# Fitting a minibinder to an FCD domain-containing protein

The binder covers a largely helical surface of an FCD domain-containing protein from Neiella, where hydrophobic and aromatic patches lie among charged side chains, many of them positive. It is a 63-residue minibinder with three helices, all of which touch the target.

Target sequence: MSYQQSERVSAYFVTLHERLLAFYRKVQHGDVDELLRNQTQGYIQAGLVLSVLDKDGARACMEKAHFEVFQQTIDERLEYKQYKLDLLNAIESGDEALLQQPAISRKYRVTQ

Starting binder: MSIKEFRELLKIYKEAKKESEEESKKGGKGEKDELDYLILSTYLAADEVDYILDKEIKKKLKQ

Structure prediction before any mutation:
Amino acid sequence: MSYQQSERVSAYFVTLHERLLAFYRKVQHGDVDELLRNQTQGYIQAGLVLSVLDKDGARACMEKAHFEVFQQTIDERLEYKQYKLDLLNAIESGDEALLQQPAISRKYRVTQ
Amino acid sequence: MSIKEFRELLKIYKEAKKESEEESKKGGKGEKDELDYLILSTYLAADEVDYILDKEIKKKLKQ
């Protein structure tokens, strides 16, 4: 790999990291910026087409930026959303086993 | 995004993840399907969904 190609690869990953951070920081503040998401997807796709990036590299970049913003993995945050969905389903069906947990009582009561 | 839309996206994500994991065990190389799976998991992790879910849970618990 030539020196110039190594610098281009490094610039690709620096830019990808910056875009992922920008996207995740907006998400953290309640703004799912679809334009920025779509731009970042296109940038990843270009890296995959040009073989600068592979799928393991894309996963690593996404997890690294996500962890820097959220202090959690992508899967951890998604599992928590799944848990909330399961809780909602249990309430709708009358299954109260999940409602017995103290963390649920604290989270969904008015804070005082 | 609505809770119904989130349920559908989560189902698609889980199916894609399962297929990706089965392909990896057989030594398969990734295709651009993996890009869609990774992007979808990030979208599904958005905090806006948490707000909607929390609001609905609180509503149902007061009934």

All structures and binding outcomes here come from computation, not measurement. Each design is compared with the reference, the best design up to that point. Substitutions are always in the binder.

## Helix 2 and its neighbours

Q: Binder T42 rests against target F23 and Y24, and binder E48 against target V32. What does T42Q+E48Q do?

A: It is predicted to bind better and becomes the reference. Q42 keeps target F23 and hydrogen-bonds to target Q41, while Q48 only grazes the surface. The longer reach of Q42 may help, but neither substitution is tested alone.

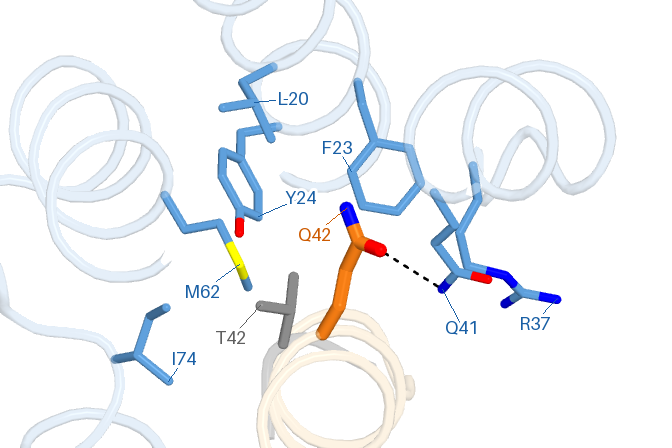
T42Q near target F23, Y24 and Q41, with the old side chain gray, the new one orange and target residues blue. Each close-up shows one of several predicted models, with close polar atoms joined by dashes; the text counts only contacts that most of the models share.

Q: Binder L35 contacts target Q45. How does L35M fare?

A: The modelled interaction is about the same, so leucine stays. M35 makes no steady contact, suggesting that the Q45 contact matters little.

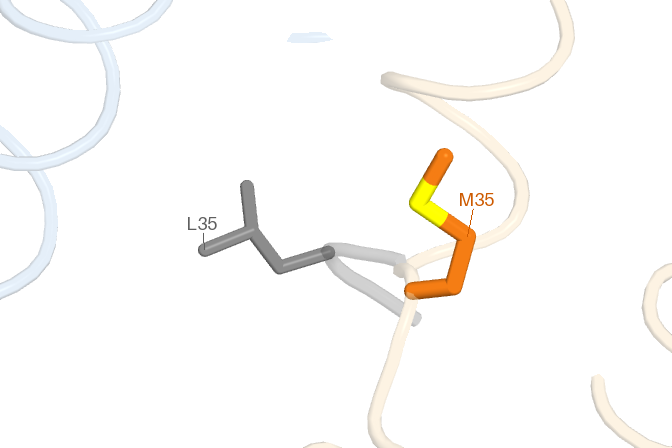
L35M, with the old binder overlaid on the new pose and no target residue near enough to draw.

Q: Binder Y37 only brushes target R59. What follows from Y37I?

A: The modelled interaction gets much stronger, and I37 is kept. It has no steady target contact itself, but binder L38 gains target A58, and binder Q42 hydrogen-bonds to target Y24. Removing the ring may let helix 2 settle better.

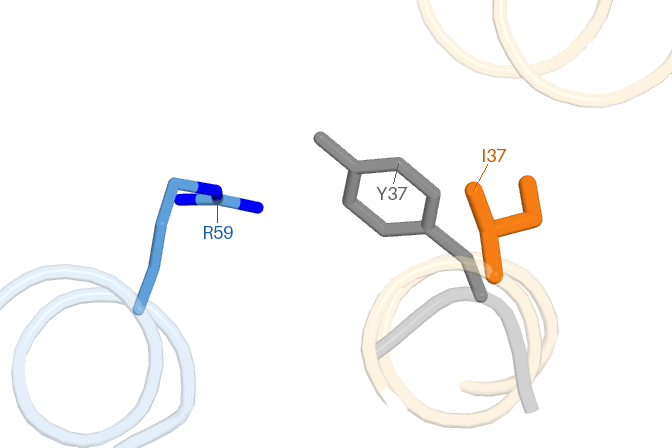
Y37I beside target R59.

## Contacts across the three helices

Q: Binder L10, Y13 and L44 all touch target L78, with Y13 also hydrogen-bonding to target D75, and binder E56 meets target L88. What about L10F+Y13H+L44Y+E56D?

A: It is far inferior by the score. The model cannot place this binder reliably, so contacts cannot explain the result.

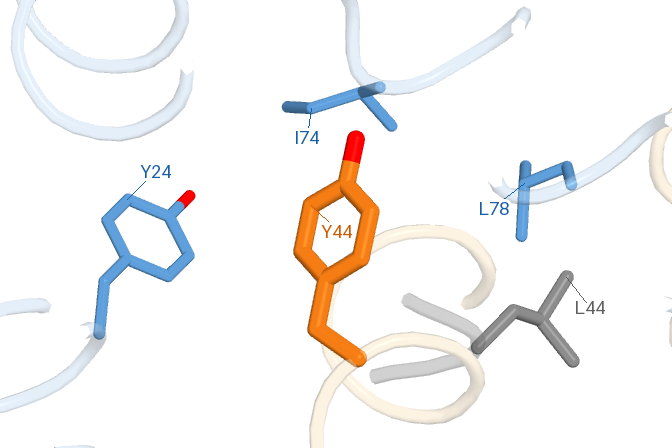
L44Y overlaid on the earlier pose, near target Y24, I74 and L78.

Q: Binder D54 forms a salt bridge with target K84 and a hydrogen bond with target Y108. What does D54E change?

A: The design is predicted to bind much worse. E54 keeps both partners and adds a salt bridge to target K107, so its contacts do not explain the drop. The longer side chain may disturb the fit elsewhere.

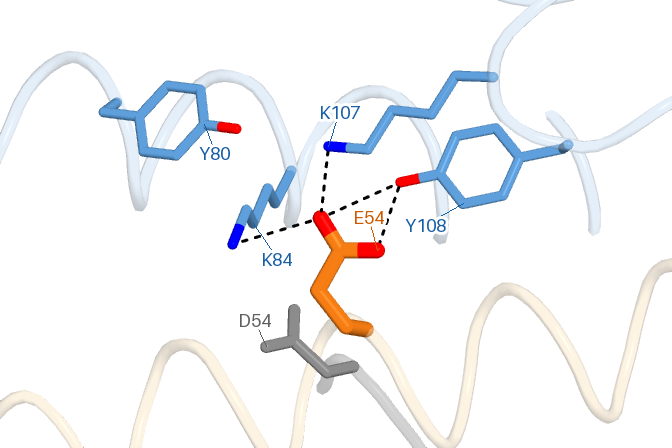
D54E with target K84, K107 and Y108.

Q: Binder E34 pairs with target R59, while binder Y43, L44 and Y51 touch target R37, L78 and, faintly, Q28, respectively. How does E34H+Y43E+L44R+Y51N compare?

A: By the model, it is far less likely to bind. H34 and N51 lack steady contacts. E43 and R44 form salt bridges with target R77 and E34, but R44 also nears the positive target R37. Repulsion and lost hydrophobic packing may both contribute.

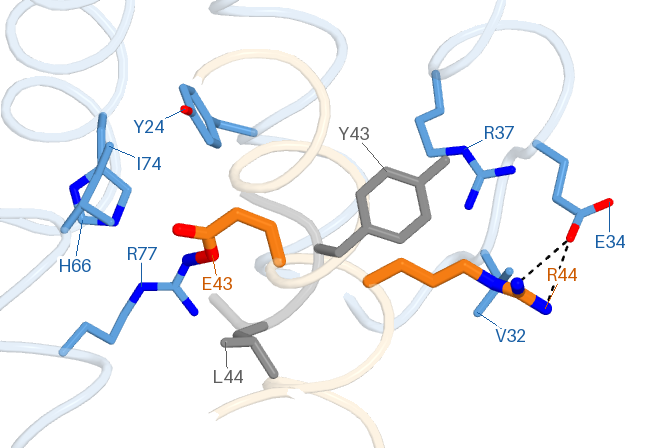
Y43E+L44R among target Y24, E34, R37 and R77.

Q: Binder K32 lies just within reach of target K55. What happens with K32Q?

A: The modelled interaction gets much weaker. Q32 hydrogen-bonds to target Q45, while binder L35 loses target L48. The new bond may draw helix 2 into a poorer position.

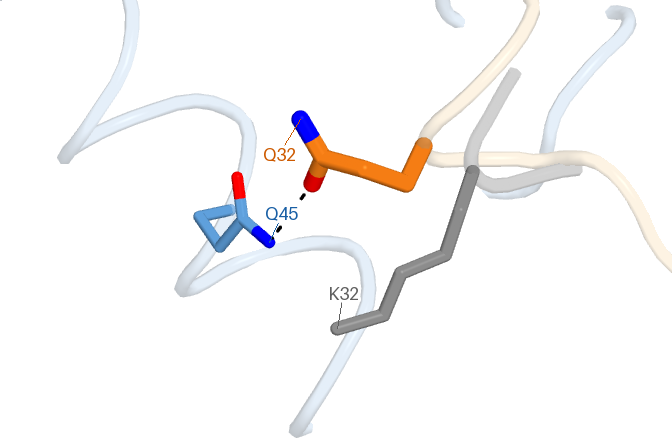
K32Q near target Q45, with the old binder overlaid on the new pose.

Q: Binder D36 and K62 have no steady target partners. What comes of D36F+K62Y?

A: Predicted binding is essentially unchanged, and the reference stays. F36 finds no partner and Y62 only skims target Y108, R109 and T111, probably too lightly to matter.

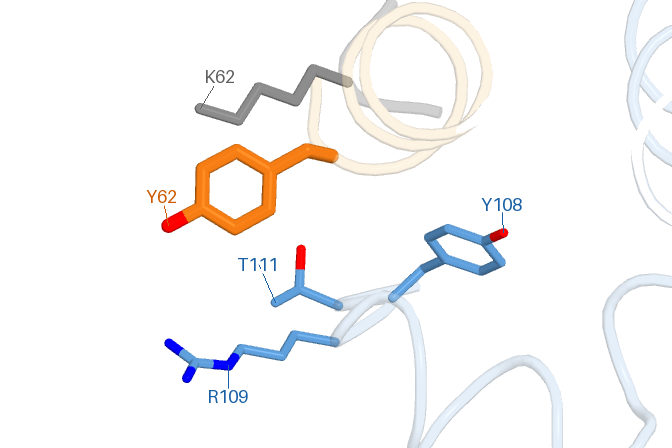
K62Y beside target Y108, R109 and T111.

## The loop and the start of helix 2

Q: The backbone of binder D47, in the loop after helix 2, hydrogen-bonds to target K81. What does D47S do?

A: It is predicted to bind far worse. S47 makes only glancing contacts, and both it and binder L44 lose their backbone bonds to K81. Aspartate may hold the loop in the shape those bonds need.

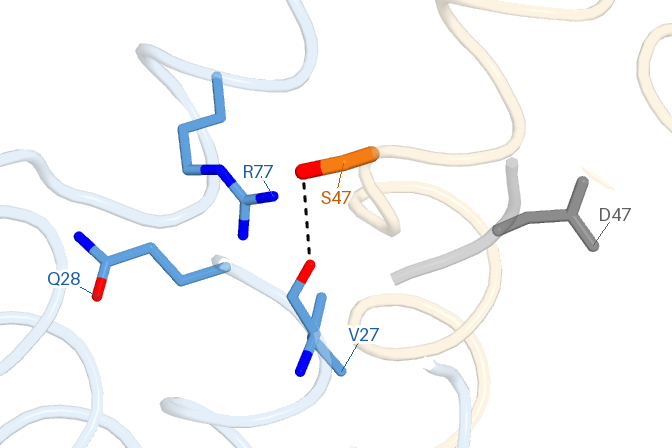
D47S near target V27, Q28 and R77, with the old binder overlaid on the new pose.

Q: Binder E34 pairs with target R59 but sits near the negative target D56. How does E34D fare?

A: It is about level by the score and is not kept. D34 pairs with target K55 instead, apparently an even trade.

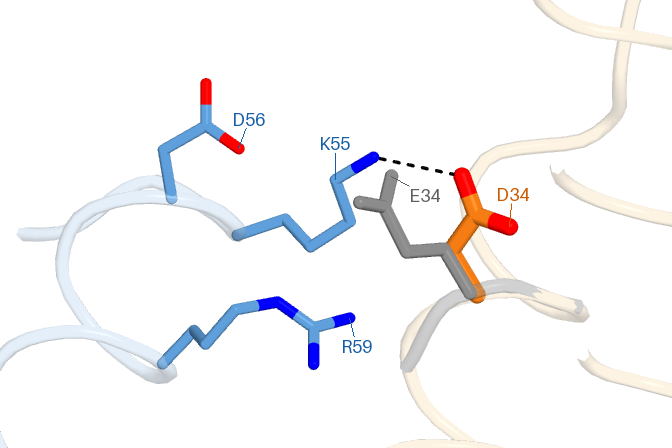
E34D with target K55, D56 and R59.

Q: Binder D47 bonds to target K81, and binder K58 lies against target Y108. What about D47S+K58E?

A: The model finds it much less likely to bind. E58 retains Y108, while S47 has no steady contact. D47S, given its effect alone, probably accounts for the loss.

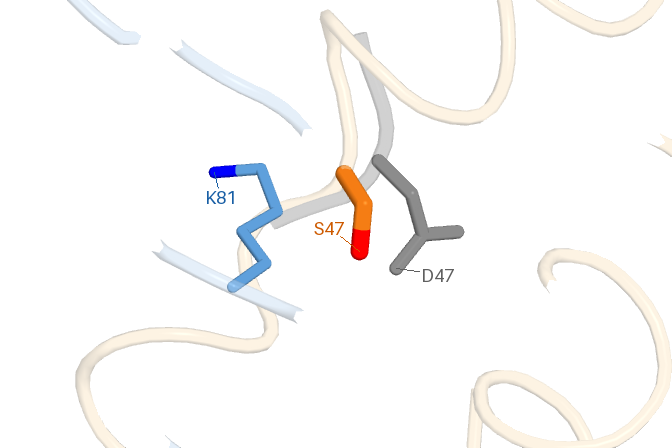
D47S beside target K81.

## The face of helix 2 and its surroundings

Q: Binder Q42 touches target F23 and M62 and hydrogen-bonds to target Y24, while binder Q48 meets target G30 and V32. What follows from Q42F+Q48E?

A: The modelled interaction gets weaker. F42 reaches target L20, R37 and T40 but loses the hydrogen bond, and E48 keeps only V32. This pocket may prefer a polar tip, though either substitution could be responsible.

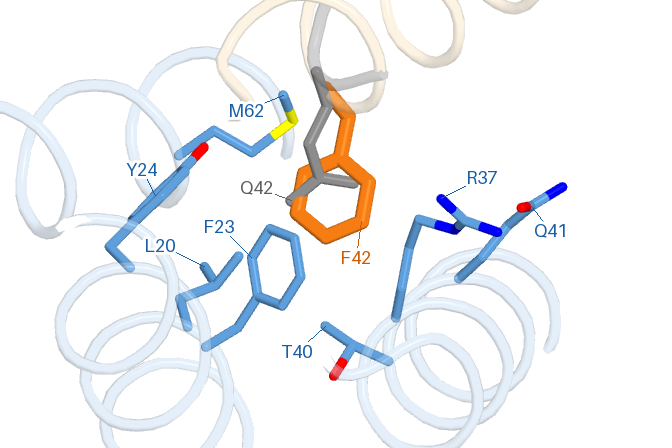
Q42F among target L20, F23, Y24, R37 and M62.

Q: Binder E34 pairs with target R59, and binder A46 nestles against target F23 and V27. How does E34D+A46I compare?

A: It is inferior by the score. D34 again switches to target K55, and I46 adds target Y24, but binder Q48 loses target G30. Since E34D alone is neutral, crowding by isoleucine is the likely cause.

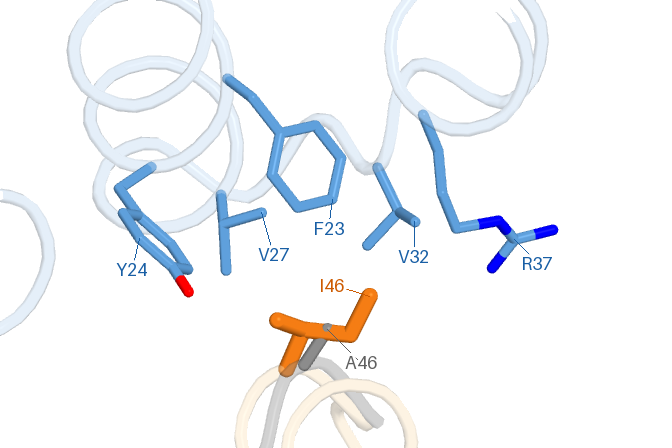
A46I against target F23, Y24 and V27.

Q: Binder K26 and D36 lack steady contacts, binder I39 grazes target Q41, and binder K58 touches target Y108. What does K26N+D36F+I39F+K58E do?

A: It is predicted to bind better, and all four substitutions enter the reference. F39 spreads across target Q41, I44 and Q45, E58 keeps Y108, and N26 and F36 have no steady partners. Fuller packing by F39 is a plausible reason, although no design isolates it.

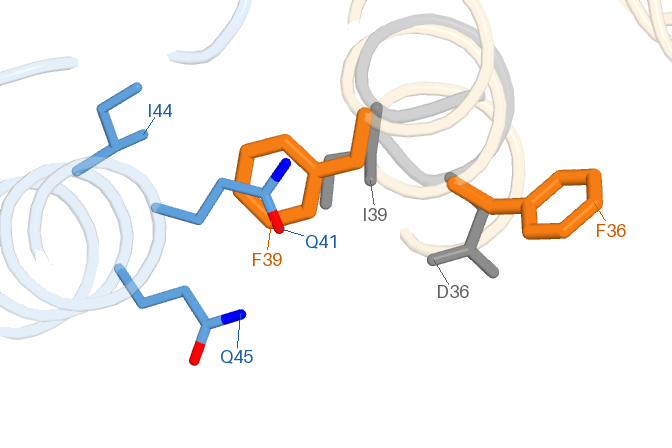
I39F+D36F with target Q41, I44 and Q45.

Q: Binder I12 has no steady target contact, and binder D47 still bonds to target K81. What happens with I12N+D47S?

A: The modelled interaction becomes far weaker. N12 finds no partner, S47 loses the bond, and the binder shifts on the target. This again suggests that aspartate supports the loop.

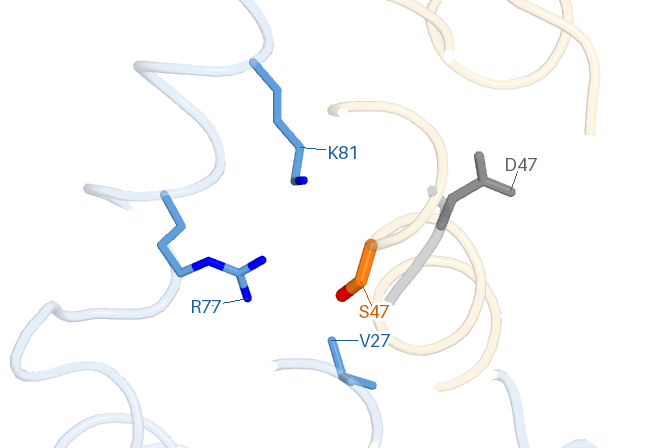
D47S near target V27, R77 and K81.

Q: The backbone of binder A45 hydrogen-bonds to target R77 and K81, while binder K62 has no steady partner. How does A45I+K62Y fare?

A: It is less likely to bind, by the model. I45 presses against target R77 and L78 but loses the R77 bond, and Y62 hydrogen-bonds to the backbone of target R109. Binder D50 also loses its salt bridge to target K84. Bulk at 45 is the likelier cause, since K62Y belongs to an earlier neutral pair.

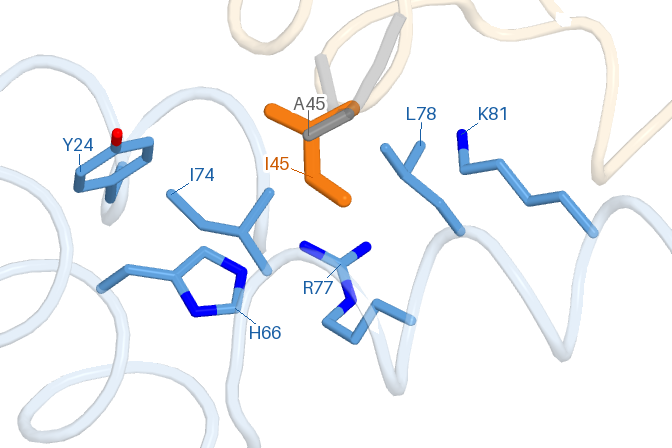
A45I among target R77, L78 and K81.

## The whole interface

The best design carries K26N+D36F+Y37I+I39F+T42Q+E48Q+K58E and is predicted to bind far better than the start.

Final binder: MSIKEFRELLKIYKEAKKESEEESKNGGKGEKDELFILFLSQYLAADQVDYILDKEIEKKLKQ

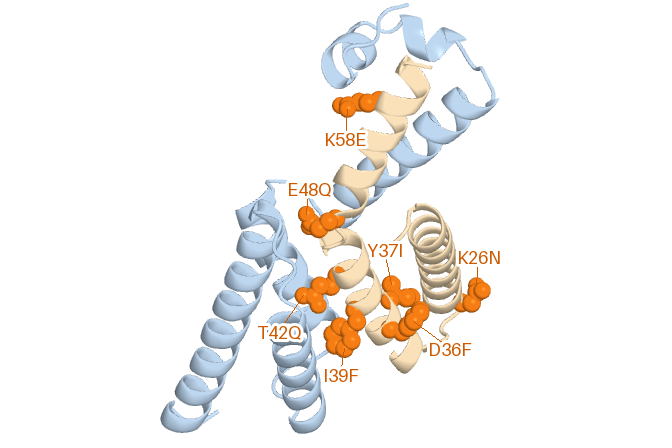
The final complex, with the target pale blue, the binder pale orange and side chains changed from the start as orange spheres.

The predictions favor a binder that lays hydrophobic side chains along the target's L78 to I91 stretch, here binder I3, F6, L10, L53, I57 and L61. Target K81 is a hub for backbone bonds from binder L44, A45 and D47, while binder D50 and D54 pair with target K84.

On helix 2, they favor isoleucine over tyrosine at 37. The best design also has leucine at 38 against target M62, an aromatic ring at 39 and glutamine at 42, though the evidence for the last two comes from combined substitutions. Alanine appears to suit 45 and 46, and either acidic residue serves at 34.

The predictions argue against serine at binder position 47, glutamine at 32, glutamate at 54 and added bulk at 45 or 46. Several of these make new contacts yet weaken the modelled interaction, so any added contact should be weighed against what the rest of the interface loses.